The target is an HPt domain-containing protein from unclassified Lachnospiraceae.

Target sequence: MTVQEFYEEVGGDYNDIMSRLRTEERIKKFAGMFTRDESYNTLIRCVNEGDADEAFRAAHTMKGMCQNMAFTRLYQSSHAITEILRGKDMDGAKQMLDTVTEDYNIVIAGIQKLLA

Starting binder sequence: NEELEEEIEEILETKDEELDAAEESYEEAMEEIEEAEDVSEEEKEELEQKTIRRFWKILAIITDPAFSMVRAVREKMKQ

Structure prediction before any mutation:
């Protein structure tokens, strides 16, 4: 699978990431680093436990990484849950988890295919 | 203007060097954590997550369109 096809599958912006990272080799390497971050796991746990402050920090971190990698679809859901958590709306955050998880799983599965 | 094009090329080369250095710094830090002998597995995990977060912060600075040196040079060309 090409890097361009990968970005199409995950709902990302290939032109933006090429502008940012300049080579497809770097994009692949940093996509691998994306999979090692614990922010998604922390977000899920903290929303379920009701820890608004830690959930917010995890969501904000994931949003920033998505911006860095031009993962536009996951960026949008990460941004949405970040703003919900900023307002400490924990019921709204729980309702948003399925959308964030779907978008995250699309990215992770796409990265696994890209690096296989 | 050739002088500005040369400046843009130098900025992009510097960006490439900064991206390579950030990647190398990440890899060196992760190797040092893995090889550490007097550090518990829990402490290693904490250090690894700090290293990961630092990498993404550095990357954000290097690639930020608002602070891109290429953007700054191009804005000067408009003046």
């Amino acid at each position: 699978m090409t890097v361009q096809e990968f970005y199409e599958e995950v709902g990302g912006d290939y032109n933006d990431i090429m502008s940012r990272l300049r080579t497809e080799e770097r994009i692949k390497k940093f996509a691998g680093m994306f999979t090692r971050d614990e922010s998604y796991n922390t977000l899920i746990r903290c929303v379920n436990e009701g820890d608004a402050d830690e959930a917010f920090r995890a969501a904000h971190t994931m949003k920033g990484m998505c911006q860095n990698m031009a993962f536009t679809r996951l960026y949008q859901s990460s941004h949405a849950i970040t703003e919900i958590l900023r307002g400490k709306d924990m019921d709204g955050a729980k309702q948003m988890l399925d959308t964030v998880t779907e978008d995250y799983n699309i990215v992770i599965a796409g990265i696994q295919k890209l690096l296989a | 203007n050739e002088e500005l094009e040369e400046e843009i090329e130098e900025i992009l080369e510097t960006k490439d060097e900064e991206l390579d250095a950030a990647e190398e710094s990440y890899e060196e830090a992760m190797e040092e954590i893995e090889e550490a002998e007097d550090v518990s597995e829990e402490e290693k995990e904490e250090l690894e997550q700090k290293t990961i977060r630092r990498f993404w912060k550095i990357l954000a600075i290097i690639t930020d369109p608002a602070f891109s040196m290429v953007r700054a040079v191009r804005e000067k060309m408009k003046q």

Every structure here, and every gain, loss or tie, is a computed estimate rather than a measurement.

Problem: How does the starting binder fare with L12W in helix 1 and A60H in helix 2?

Solution: Predicted binding is weaker. W12 rests against target R22 as leucine did, while H60 only grazes target Q67 and N68. The added bulk gains little, but the contacts do not explain the decline.

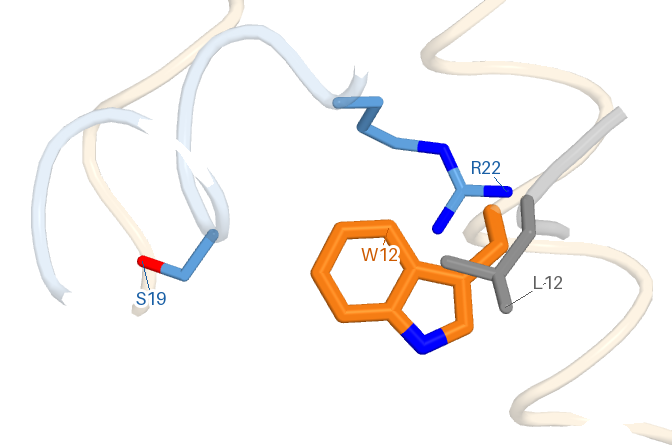
L12W beside target S19 and R22, with the old side chain gray, the new one orange and target residues blue. In every panel, a dashed line is a polar contact in that particular model; a bond that most other predictions lack is treated as absent in the text.

Problem: What follows from K15L and D16P in helix 1, with Q49M and A60S in helix 2?

Solution: This variant scores far below the start. L15 loses lysine's hydrogen bonds to the target backbone at S19 and R20, and P16 loses salt bridges to target R22 and R26. M49 gives up a hydrogen bond to target E38, while S60 remains peripheral. The lost polar contacts probably matter, and proline may also strain the helix.

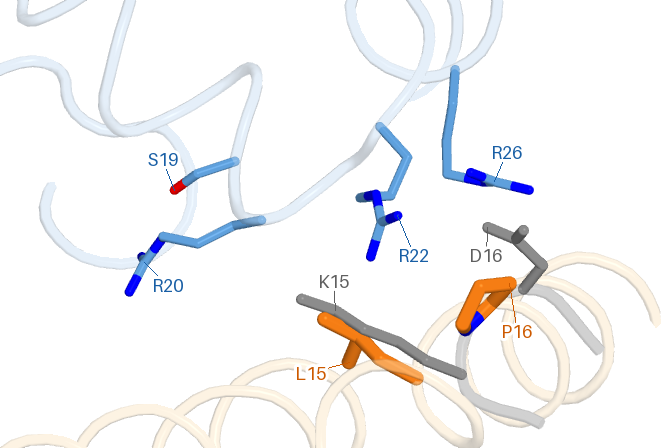
K15L and D16P with target S19, R20, R22 and R26.

Problem: Do L12I and Y26V, both in helix 1, improve on the start?

Solution: No, predicted binding is weaker. I12 still lies against target R22, and V26 against target M33, but valine has no hydroxyl to keep tyrosine's hydrogen bond to target R36. Losing the tyrosine is the likelier cause.

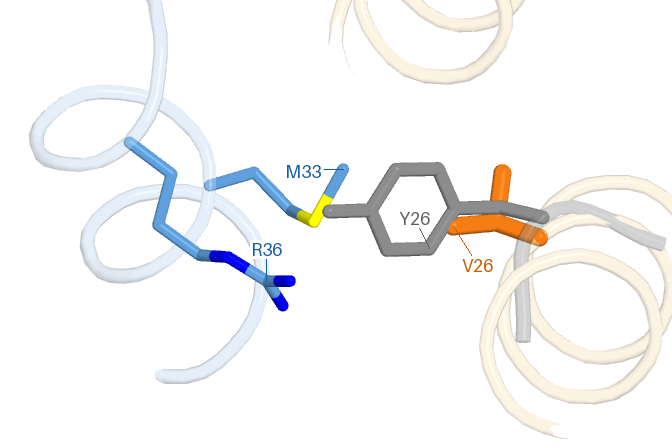
Y26V with target M33 and R36.

Problem: What happens when E23D and Y26R in helix 1 accompany W56L and L59I in helix 2?

Solution: Predicted binding is much weaker. L56 loses tryptophan's packing against target M33, F34, M65, N68 and M69, and R26 brings a positive charge near target K29. D23 keeps only its salt bridge to that lysine, and I59 keeps only target F30. Uncovering the hydrophobic patch plausibly costs most, though no substitution is isolated.

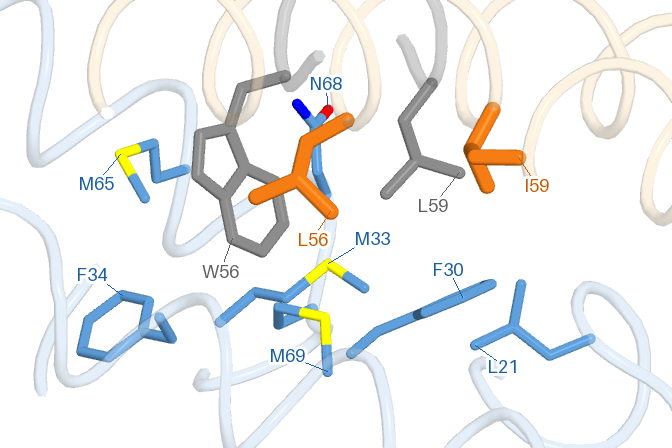
W56L and L59I with target L21, F30, M33, F34, M65, N68 and M69.

Problem: How does L59I fare when paired with E23A?

Solution: The pair scores above the start and becomes the current lead. A23 surrenders the salt bridge to target K29, which therefore seems dispensable. I59 leaves target L21 but retains F30 and N68, and binder W56 now reaches target F30 too. A better fit around that ring may explain the gain.

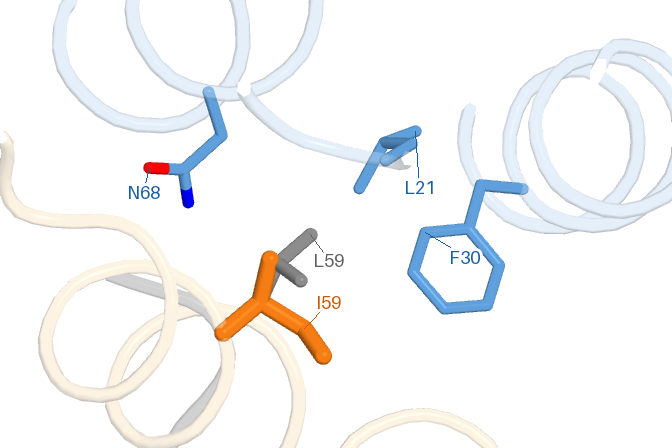
L59I with target L21, F30 and N68.

Problem: What do I59V and D64N, both in helix 2, do to the current lead?

Solution: Predicted binding is about the same, so neither is kept. Valine, branched like isoleucine but shorter, still meets target F30 and N68. Binder position 64 has no persistent target contact before or after.

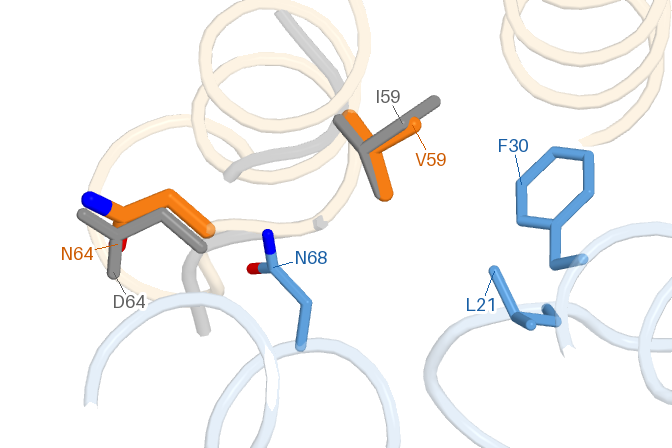
I59V and D64N with target L21, F30 and N68.

Problem: How do L19Y in helix 1 and E48Y, I52H and W56M in helix 2 fare together?

Solution: They score far below the current lead. The binder cannot be placed reliably, so its new contacts are unknown. Previously, binder L19 met target L21 and R26, binder I52 met target R36 and D37, and binder W56 covered the hydrophobic patch; binder E48 had no steady partner. Altering several packing residues at once may spoil the fit.

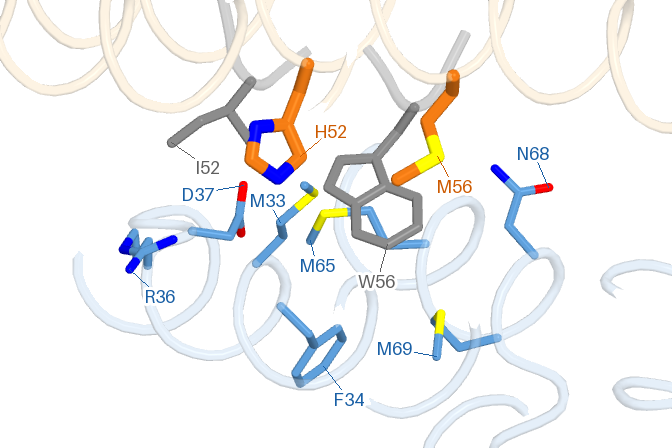
W56M and I52H with target M33, F34, R36, D37, M65, N68 and M69.

Problem: What is the effect of E6A in helix 1 with E41D, I52L and F67L in helix 2?

Solution: Predicted binding is stronger, and all four enter the current lead. L52 adds target M33 to its contacts with R36 and D37. L67 settles against target S19 and R20, whereas phenylalanine had no lasting contact, and binder Q49 gains a hydrogen bond to the backbone of target R36. Binder positions 6 and 41 stay off the interface, so the leucines are the likelier contributors.

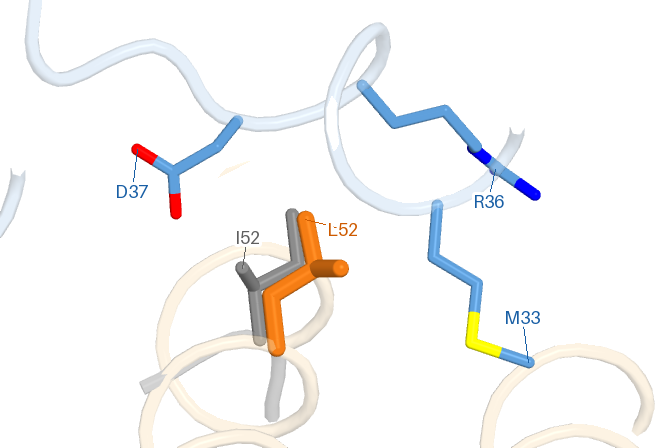
I52L with target M33, R36 and D37.

Problem: What comes of placing two glutamines in helix 1, L12Q and K15Q?

Solution: The variant scores above the current lead and replaces it. Q12 keeps the packing against target R22 and adds a hydrogen bond that leucine cannot make. Q15 preserves the hydrogen bonds to the target backbone at S19 and R20. Removing a positive charge beside the target's arginines may also help.

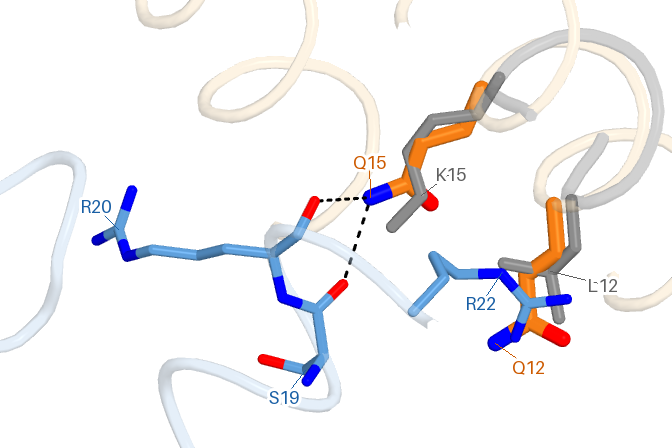
K15Q and L12Q with target S19, R20 and R22.

Problem: How does the binder respond to E35A in helix 1 plus E48K, F55M and T63A in helix 2?

Solution: Its predicted binding is much weaker. M55 still meets target F30 and M33, A63 still meets target R20, and neither A35 nor K48 engages the target. Elsewhere, binder E27 loses its salt bridge to target K29 and binder W56 loses target F30, although new hydrogen bonds appear. Methionine may replace the aromatic ring poorly, but the contacts do not fully explain so large a drop.

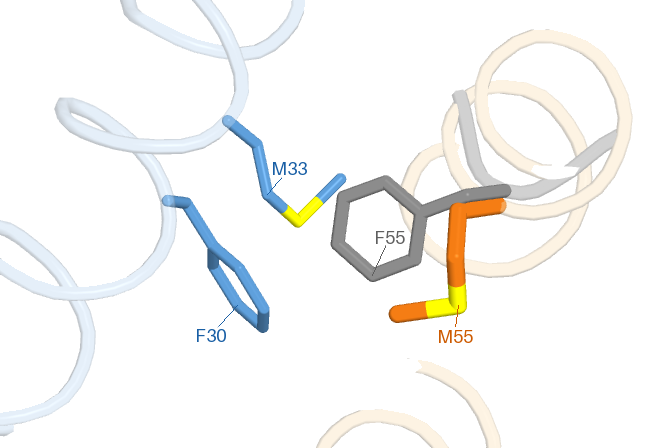
F55M with target F30 and M33.

Problem: What happens with L52D and I59E in helix 2?

Solution: This pair scores far below the current lead. D52 loses leucine's packing and sits near target D37, another negative charge. E59 hydrogen-bonds to target N68 but presses a carboxylate against nonpolar target L21 and F30. Repulsion and the cost of burying charge are both plausible causes.

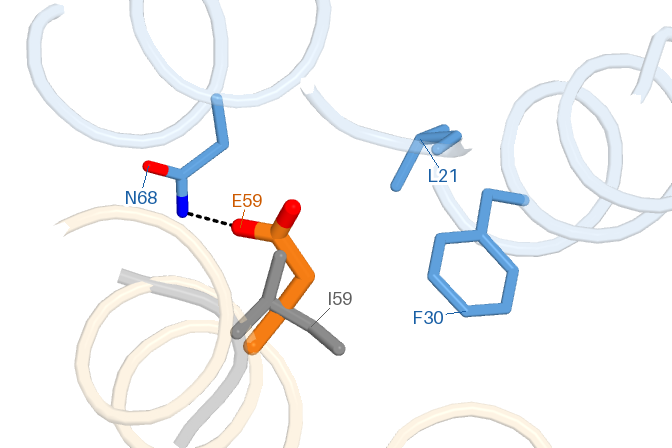
I59E with target L21, F30 and N68.

Problem: Do Q12E in helix 1 and A60H in helix 2 change the prediction?

Solution: The variant is roughly level with the current lead, which stays. E12 exchanges the hydrogen bond to target R22 for a salt bridge, suggesting that either polar partner suits this arginine. H60 again just brushes target Q67 and N68.

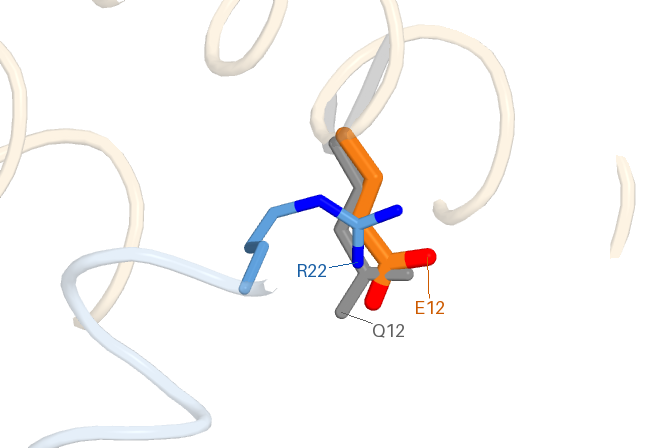
Q12E with target R22.

Problem: What results from E10R in helix 1 with E48K, T63S and L67N in helix 2?

Solution: Predicted binding is weaker. S63 gains a hydrogen bond to the backbone of target R20, and N67 gains one to target S19, but leucine's packing against both disappears. R10 and K48 have no stable target partner. The lost packing may outweigh the new bonds, or the added positive charge may suit this arginine-rich site poorly.

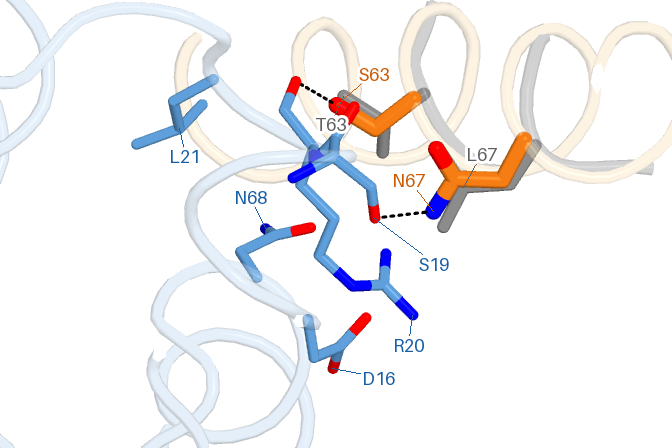
L67N and T63S with target D16, S19, R20, L21 and N68.

Problem: Where do Y26I in helix 1 and I59M in helix 2 leave the design?

Solution: It scores below the current lead. I26 retains target M33, and M59 adds target L21 to F30 and N68. However, binder L52 loses target M33 and binder W56 loses target F30, so the substitutions may unsettle neighbouring packing.

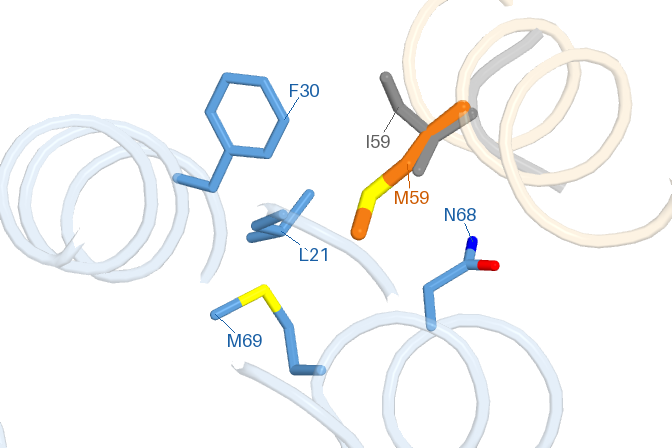
I59M with target L21, F30, N68 and M69.

Problem: How does Y26H in helix 1 combine with W56L in helix 2?

Solution: Together they give weaker predicted binding. H26 stays against target M33. L56 keeps the backbone hydrogen bond to target N68, but tryptophan's broad packing shrinks to target M65 alone, and binder Q49 loses its hydrogen bonds. Leucine again appears too small for this patch.

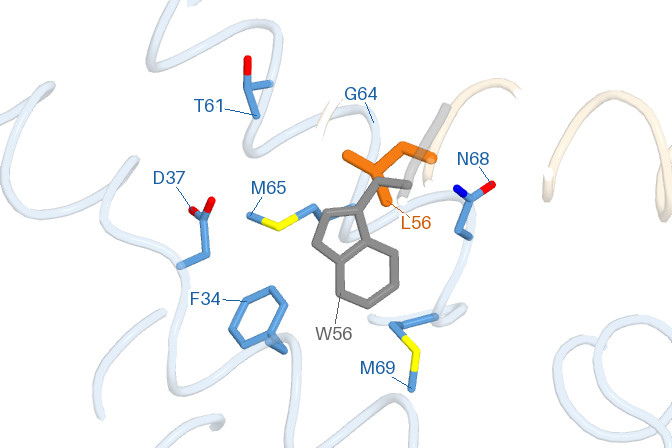
W56L with target F34, D37, T61, G64, M65, N68 and M69.

Problem: What about E27D in helix 1 with W56F in helix 2?

Solution: Predicted binding is essentially unchanged, and the current lead stands. D27 preserves the salt bridge to target K29. F56 loses target F30 but keeps tryptophan's other partners, suggesting that a smaller aromatic ring is enough.

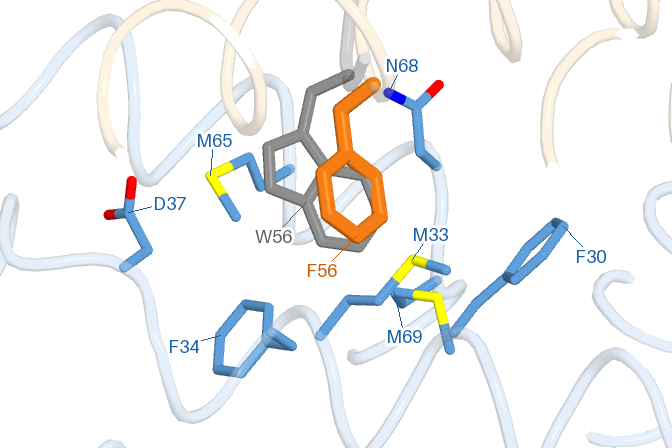
W56F with target F30, M33, F34, D37, M65, N68 and M69.

The best design overall carries E6A, L12Q, K15Q, E23A, E41D, I52L, L59I and F67L. It scores far above the start, and its interface is modelled with confidence.

Final binder sequence: NEELEAEIEEIQETQDEELDAAAESYEEAMEEIEEAEDVSDEEKEELEQKTLRRFWKIIAIITDPALSMVRAVREKMKQ

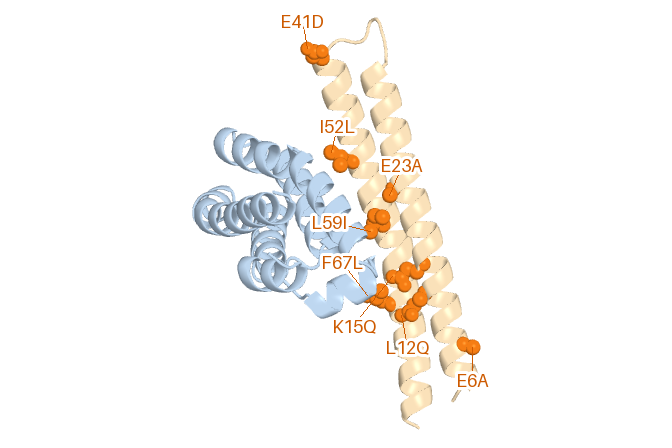
The final complex, with the target pale blue, the binder pale orange and side chains that differ from the start as orange spheres.

The predictions favor a binder that covers the target's hydrophobic patch of F30, M33, F34, M65 and M69. On binder helix 2, this means tryptophan or phenylalanine at 56, leucine at 52, isoleucine or valine at 59, and probably phenylalanine at 55. On helix 1, alanine suffices at 23, and tyrosine seems worth keeping at 26, although it is never replaced alone.

Around that patch, the predictions favor neutral polar or acidic partners for the target's basic residues: binder Q12 or E12, Q15, D16 and D20 near target R20, R22 and R26, and an acid at binder position 27 for target K29. Binder Q49 bonds to the target backbone at R36 and E38, and binder L67 covers target S19 and R20. Variants score lower when they include charges at binder positions 52 and 59, leucine or methionine at 56, proline at 16 or lysine at 48, though each of these warnings rests on combined substitutions.